# Minibinder variants against a cysteine hydrolase

The binder covered a patch of the target, a cysteine hydrolase, made up of one helix, the loop that follows it and both ends of the chain shown. All structures and binding outcomes were predicted in silico, with a model judging each interface, and none was measured.

Target sequence: MSNPAALLLVDVQVGLDELDYYGGHRNNPDAEANMAKLLSYWRTREFPIIHVKHNSTNPDSPLAPGKPGNSIKSVVQPEAGEPVIEKNVNSAFIGTDLADRLQAMDINKLVIAGLTTEHCISSTVRMAANLGFKVVVVSDATAAFAKTNGNQLYDAQLVHDIELANLSGEFAEVKITEDLLR

Starting design, a three-helix minibinder of 63 residues: GRKRYNGEITDELFDEFLRRMRANSAAYNNGEIDEDELRAHEDAVLEEFGYTWEEVLEFRRRR

Computed backbone of the complex, before any changes:
Amino acid sequence: MSNPAALLLVDVQVGLDELDYYGGHRNNPDAEANMAKLLSYWRTREFPIIHVKHNSTNPDSPLAPGKPGNSIKSVVQPEAGEPVIEKNVNSAFIGTDLADRLQAMDINKLVIAGLTTEHCISSTVRMAANLGFKVVVVSDATAAFAKTNGNQLYDAQLVHDIELANLSGEFAEVKITEDLLR
Amino acid sequence: GRKRYNGEITDELFDEFLRRMRANSAAYNNGEIDEDELRAHEDAVLEEFGYTWEEVLEFRRRR
């Protein structure tokens, strides 16, 4: 019998509020509240929780070390005993001990939430699935930014919906927060 | 039974609730019960205390 699913909260950092830097518009304004709800549920059940923090190597990024934006948002502030894993690329598994940590804890299932749907969430979900984990991504506890490619603007909700469609079935189950609180 | 004082969840009663939930989680993590049994035991504790998950999470958030 495997241990319970770990909650993985990815890049829930103050700097992601810098809308101009990230494309101007974000969907899911309640995503952080839902992340906090999941976190409280995991804490109440004492199931494994791991936080992931992005340290950008671009000194102009709001997520560069030393910037005020680098801090994890207070609404999901880590508690003692909850590991915080630091990364500098999109996947939480690259250049980190995340996979080794999960294996040592005999964890085979992940519930993933955080920022952003189209970048760090997508990369982390895809790699977790390729590594053999069973993955749930929580659609109302992640958010995307609008994108431009050439002269075409793709609004944040469309970016979010398309990426979740790409992940669904192939890499993860897509659920909402309420589905997890049972 | 509902475990409240003057209609409200108290820190003392909530700490007892949490001890019961931790015992269930420990049994699951040790392989003594499976996931279906864990959910059944969690439901039984919620019923005994008269709490809903919504109330539990809200109270924990405010503490």

Every replacement was made in the binder. Each variant was built from, and compared with, the best design up to that point, called the parent.

## 1. R60K

R60, in the binder's third helix, lay against target R43. Its replacement by lysine was disfavored by the calculation, and the parent was kept. The variant could not be placed reliably on the target, so no contacts explained the result, but preserving the positive charge was apparently not enough.

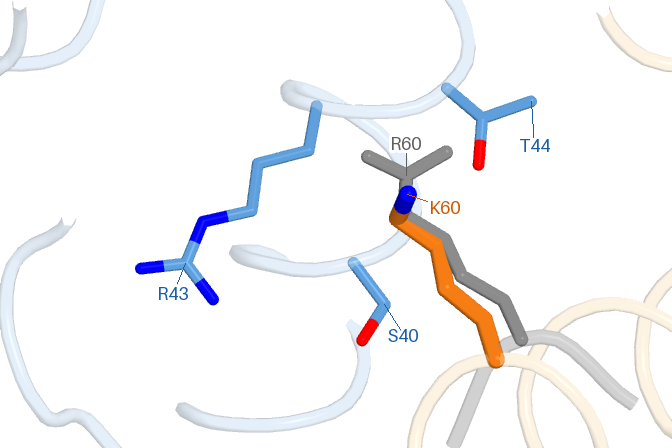
R60K beside target S40, R43 and T44, with the old side chain in gray, the new one in orange and the target residues in blue. Throughout, dashed lines are the polar contacts of just the one model drawn; the discussion ignores those that don't recur across predictions.

## 2. Y28Q

Glutamine replaced Y28 of the first helix, whose ring rested on target M1, P4 and F47. Predicted affinity fell, and tyrosine stayed. No dependable binding geometry emerged. A flexible polar amide was probably a poor substitute for a ring on this largely nonpolar patch.

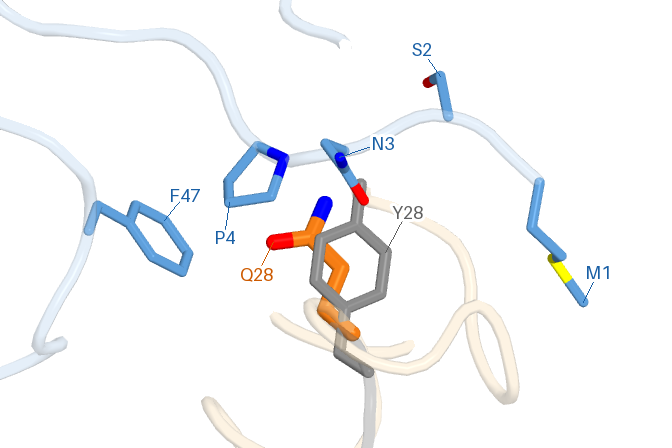
Y28Q with target M1, S2, N3, P4 and F47.

## 3. I33V

I33, a binder loop residue that only grazed target M1, was shortened to valine. Predicted affinity was essentially unchanged, and the replacement was not adopted. V33 made no consistent contact, suggesting that this position contributed little to the interface.

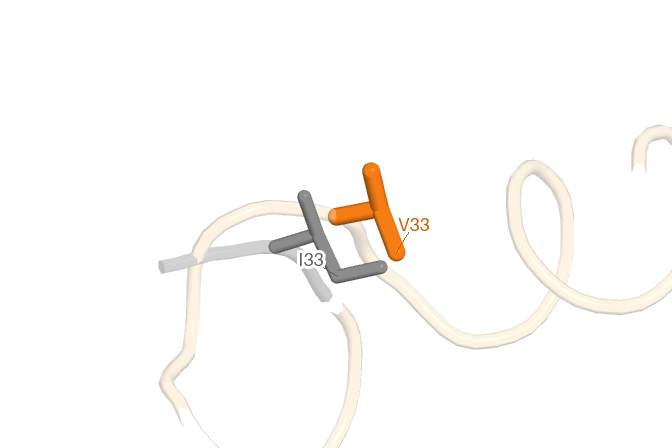
I33V, with no target residue near enough to be drawn.

## 4. N29M

N29 of the first helix, in marginal contact with target N3, P4 and E46, was changed to methionine. The calculation favored this variant, which became the parent. M29 settled against target P4 and F47, where a longer, nonpolar side chain probably extended the hydrophobic contact made by binder Y28.

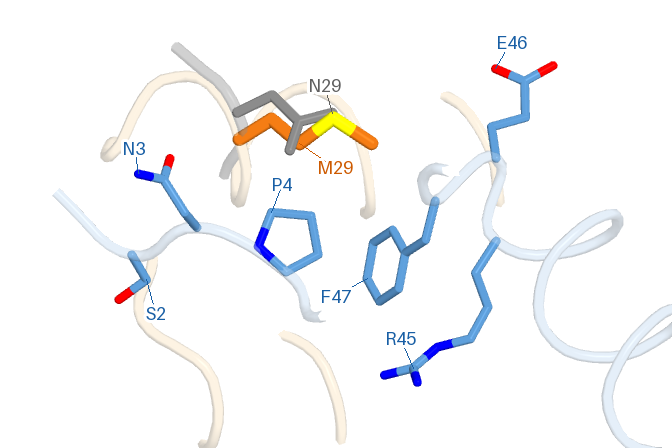
N29M with target S2, N3, P4, R45, E46 and F47.

## 5. N30S and D34E

Serine replaced N30 in the first helix, and glutamate replaced D34 in the adjoining loop. Neither original residue had a lasting contact with the target. By the model, the variant was about as likely to bind as the parent, which was retained. S30 brushed target M1 and E34 brushed target S2, probably too lightly to matter.

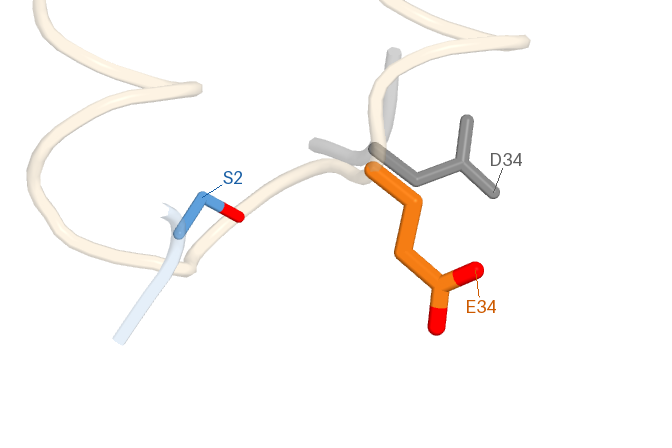
D34E near target S2.

## 6. R22H

Histidine replaced R22 of the first helix, which lay along target E46 and formed a salt bridge with it. Predicted affinity rose, and R22H was carried forward. H22 still rested on target E46 and made hydrogen bonds to that residue and to the backbone of target T44. These bonds from a compact ring may have outweighed the ion pair of a flexible arginine.

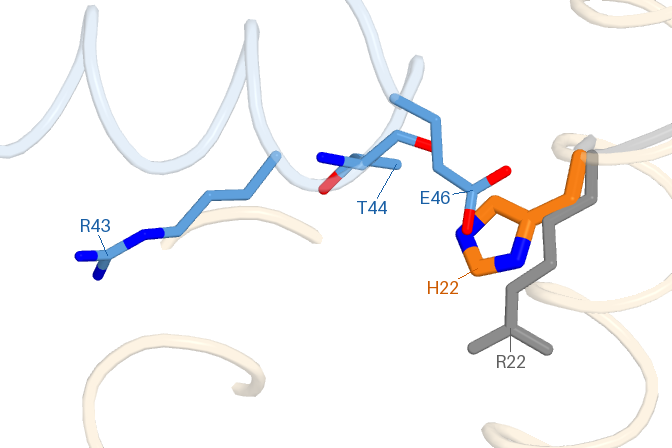
R22H with target R43, T44 and E46.

## 7. F17D

F17 of the first helix, in only glancing contact with target T44, was changed to aspartate. The variant was strongly disfavored by the calculation and was set aside. The model gave no reliable complex. So slight a contact hardly explained the loss, and a charge in place of the ring may instead have disturbed the binder's own packing.

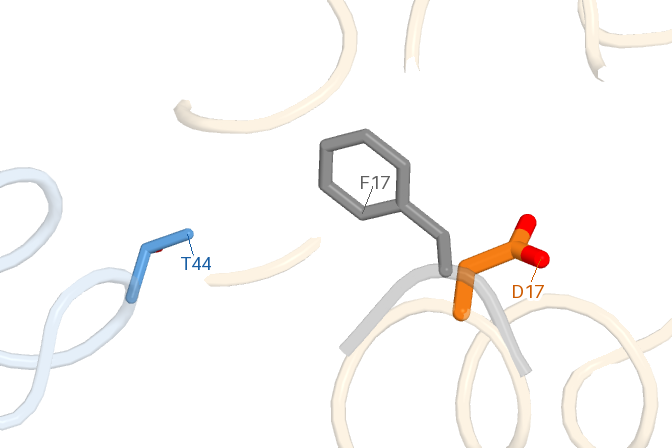
F17D near target T44.

## 8. L18M

Methionine replaced L18, which sat against target T44 from the first helix. Predicted affinity fell steeply, so leucine remained. M18 still touched T44, and binder L38 gained contact with target F47. However, binder H22 lost its hydrogen bond to the target T44 backbone, and binder W53 came away from target R45. The replacement may have shifted how the binder was seated.

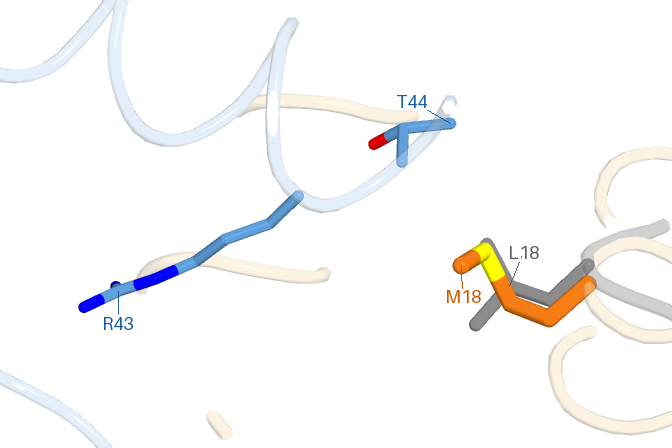
L18M with target R43 and T44.

## 9. Y28S

Y28, which in this parent covered target S2, P4 and F47, was replaced by serine. By the model, the variant was far less likely to bind, and it was dropped. Its placement on the target was uncertain. As with glutamine, loss of the broad aromatic surface was the likely cause.

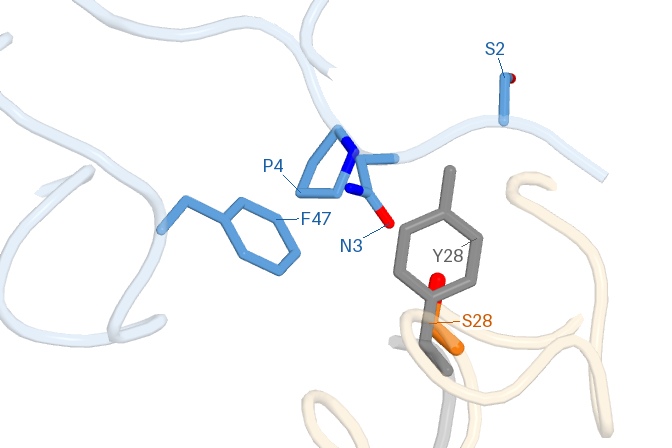
Y28S with target S2, N3, P4 and F47.

## 10. L57V

Valine replaced L57 of the third helix, which contacted target S40, Y41 and L181. Predicted affinity rose sharply, making this variant the parent. V57 fitted against target K37, S40 and Y41, with a backbone hydrogen bond to S40. Elsewhere, binder L38, W53 and V56 gained contacts with target F47, R182 and T44, respectively. The shorter side chain plausibly let the binder sit closer to the target helix.

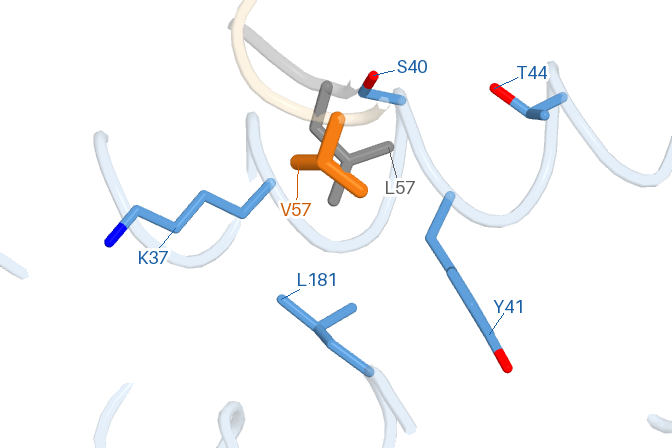
L57V with target K37, S40, Y41, T44 and L181.

## 11. E42M

E42 of the second helix, which formed a salt bridge with target R45, was changed to methionine. The calculation strongly disfavored the replacement, and it was not kept. M42 leaned on target Y41 and R45, and binder M21, S25 and M29 gained contacts. Meanwhile, binder L18 lost contact with target T44, and binder R39 lost both its hydrogen bond to target Y41 and its proximity to R45. The added packing apparently could not make up for the lost polar interactions.

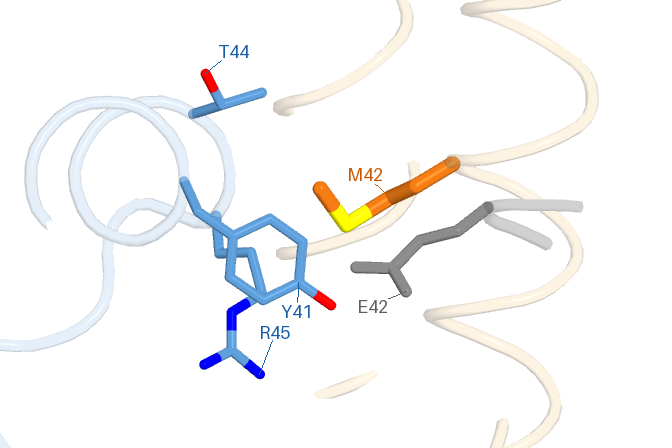
E42M with target Y41, T44 and R45.

## 12. L38Q

Glutamine replaced L38, a second-helix residue resting on target F47. Binding became much less likely, by the model, and the parent stood. No trustworthy arrangement of the complex was obtained. A polar amide was presumably ill suited to the phenyl ring that leucine had covered.

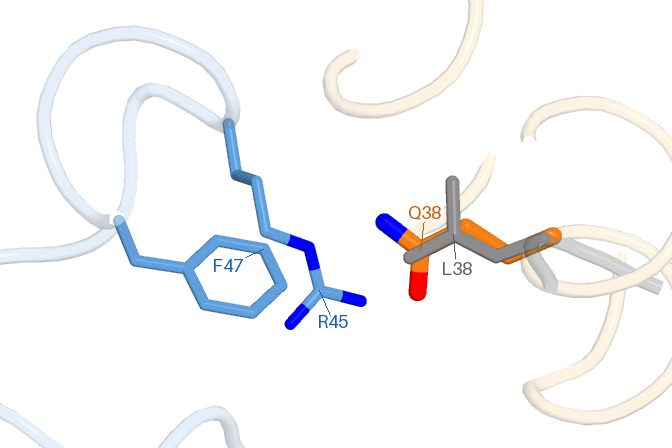
L38Q, laid onto the parent's pose, with target R45 and F47.

## 13. E42D

E42, the salt-bridge partner of target R45, was shortened to aspartate. Predicted affinity fell markedly, and glutamate was retained. D42 preserved the bridge, but binder R39 again lost its hydrogen bond to target Y41 and no longer lay near R45. Together with E42M, this suggested that glutamate's reach mattered along with its charge, perhaps by holding R39 in place.

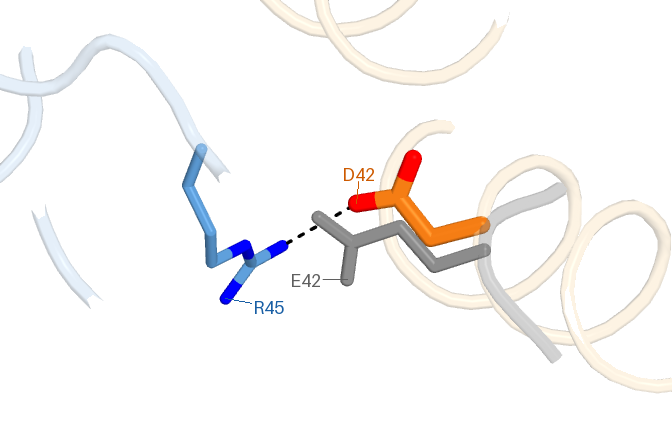
E42D beside target R45.

## 14. R60N

Asparagine replaced R60, which now lay against target R43 and T44, close to the like charge of R43, and formed a salt bridge with target E79. The calculation showed no clear preference, so arginine stayed. N60 made a hydrogen bond to target T44, while binder H22 and R61 gained backbone-mediated hydrogen bonds with target R43 and S40, respectively. These bonds and reduced repulsion may have offset the lost bridge. Lysine, tried in an earlier parent, would not have removed the like charge.

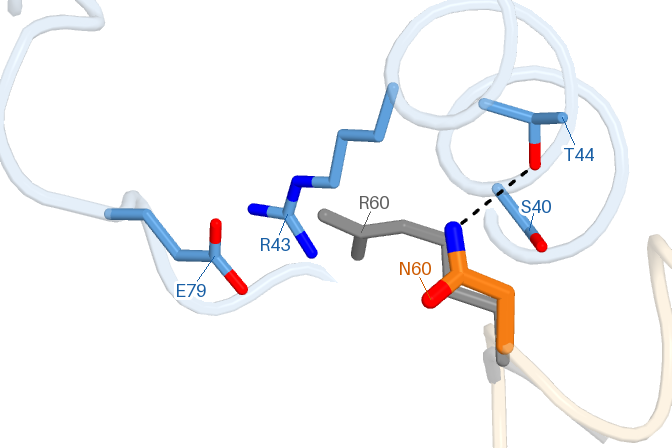
R60N with target S40, R43, T44 and E79.

## 15. Y28I

Isoleucine replaced Y28, which lay across target S2, P4 and F47 and had a backbone hydrogen bond with S2. The variant was heavily disfavored by the calculation and went no further. The model could not position it with confidence. Alongside the glutamine and serine results, this suggested that the patch called for a large, flat ring and that hydrophobicity alone was insufficient.

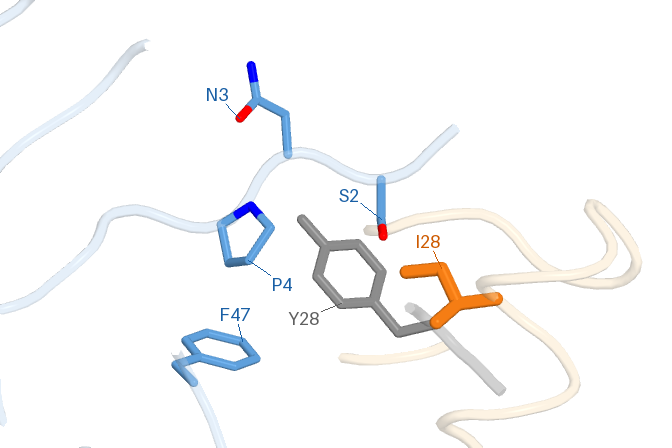
Y28I, laid onto the parent's pose, with target S2, N3, P4 and F47.

## 16. M21I and R61I

Isoleucine replaced both M21, which skimmed target T44 from the first helix, and R61, which touched target A36 from the third. Predicted affinity rose, and both replacements were kept. I21 packed against target T44, and I61 against target A36, K37 and S40. Binder M29 regained contact with target F47, whereas binder H22 lost its hydrogen bond to target E46 and binder V56 parted from T44. Fuller nonpolar packing along the target helix was a plausible reason, although neither replacement was tested alone.

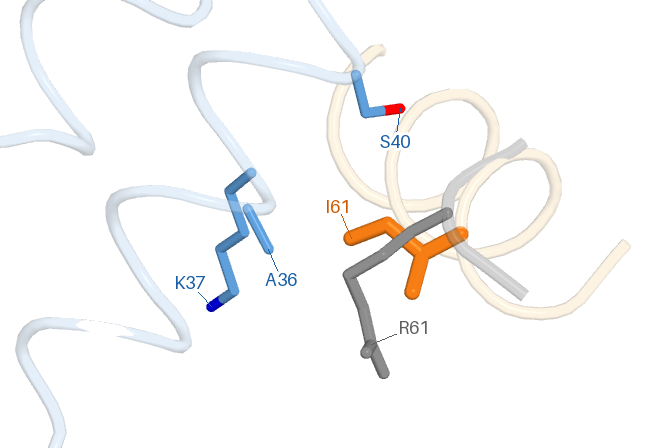
R61I with target A36, K37 and S40.

## The final design

The best design carried M21I, R22H, N29M, L57V and R61I. The calculation favored it over the starting design by a wide margin, and its interface was predicted with confidence.

Final sequence: GRKRYNGEITDELFDEFLRRIHANSAAYMNGEIDEDELRAHEDAVLEEFGYTWEEVVEFRIRR

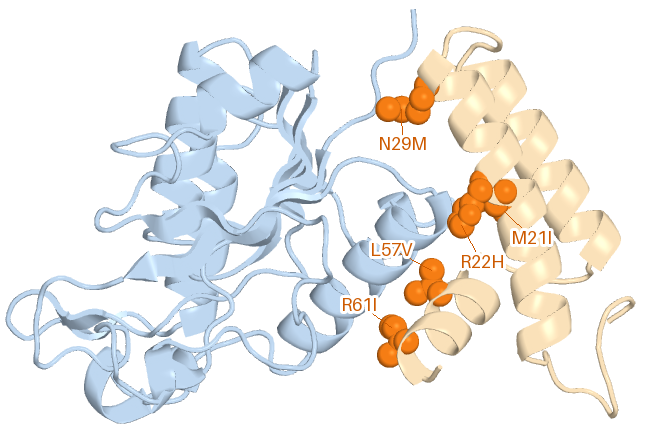
The whole final complex, with the target in pale blue, the binder in pale orange and the side chains that differ from the start as orange spheres.

## What the predictions favored against this target

Around target P4 and F47, the predictions favored nonpolar cover from the binder: the aromatic ring of Y28, flanked by M29 and L38. Along the target helix, they favored branched hydrophobic side chains, most clearly binder V57, together with L18 and the jointly tested I21 and I61. Binder W53, which was never varied, spanned target Y41, T44, R45, L181 and R182.

The polar contacts appeared to depend on geometry. Binder E42 paired with target R45, binder R39 bonded to target Y41, and binder H22 and S25 bonded to the backbone of target T44 and R45, respectively. Of these, only positions 22 and 42 were varied. Binder position 60 tolerated asparagine in one parent but not lysine in another, and the replacements at 30, 33 and 34 made little difference.

The predictions argued against removing the ring at binder position 28, placing a charged or polar side chain at 17 or 38, and shortening or neutralizing E42. They also cautioned against assuming that conservative replacements are safe, since L18M and E42D each kept the local contact yet greatly lowered predicted affinity.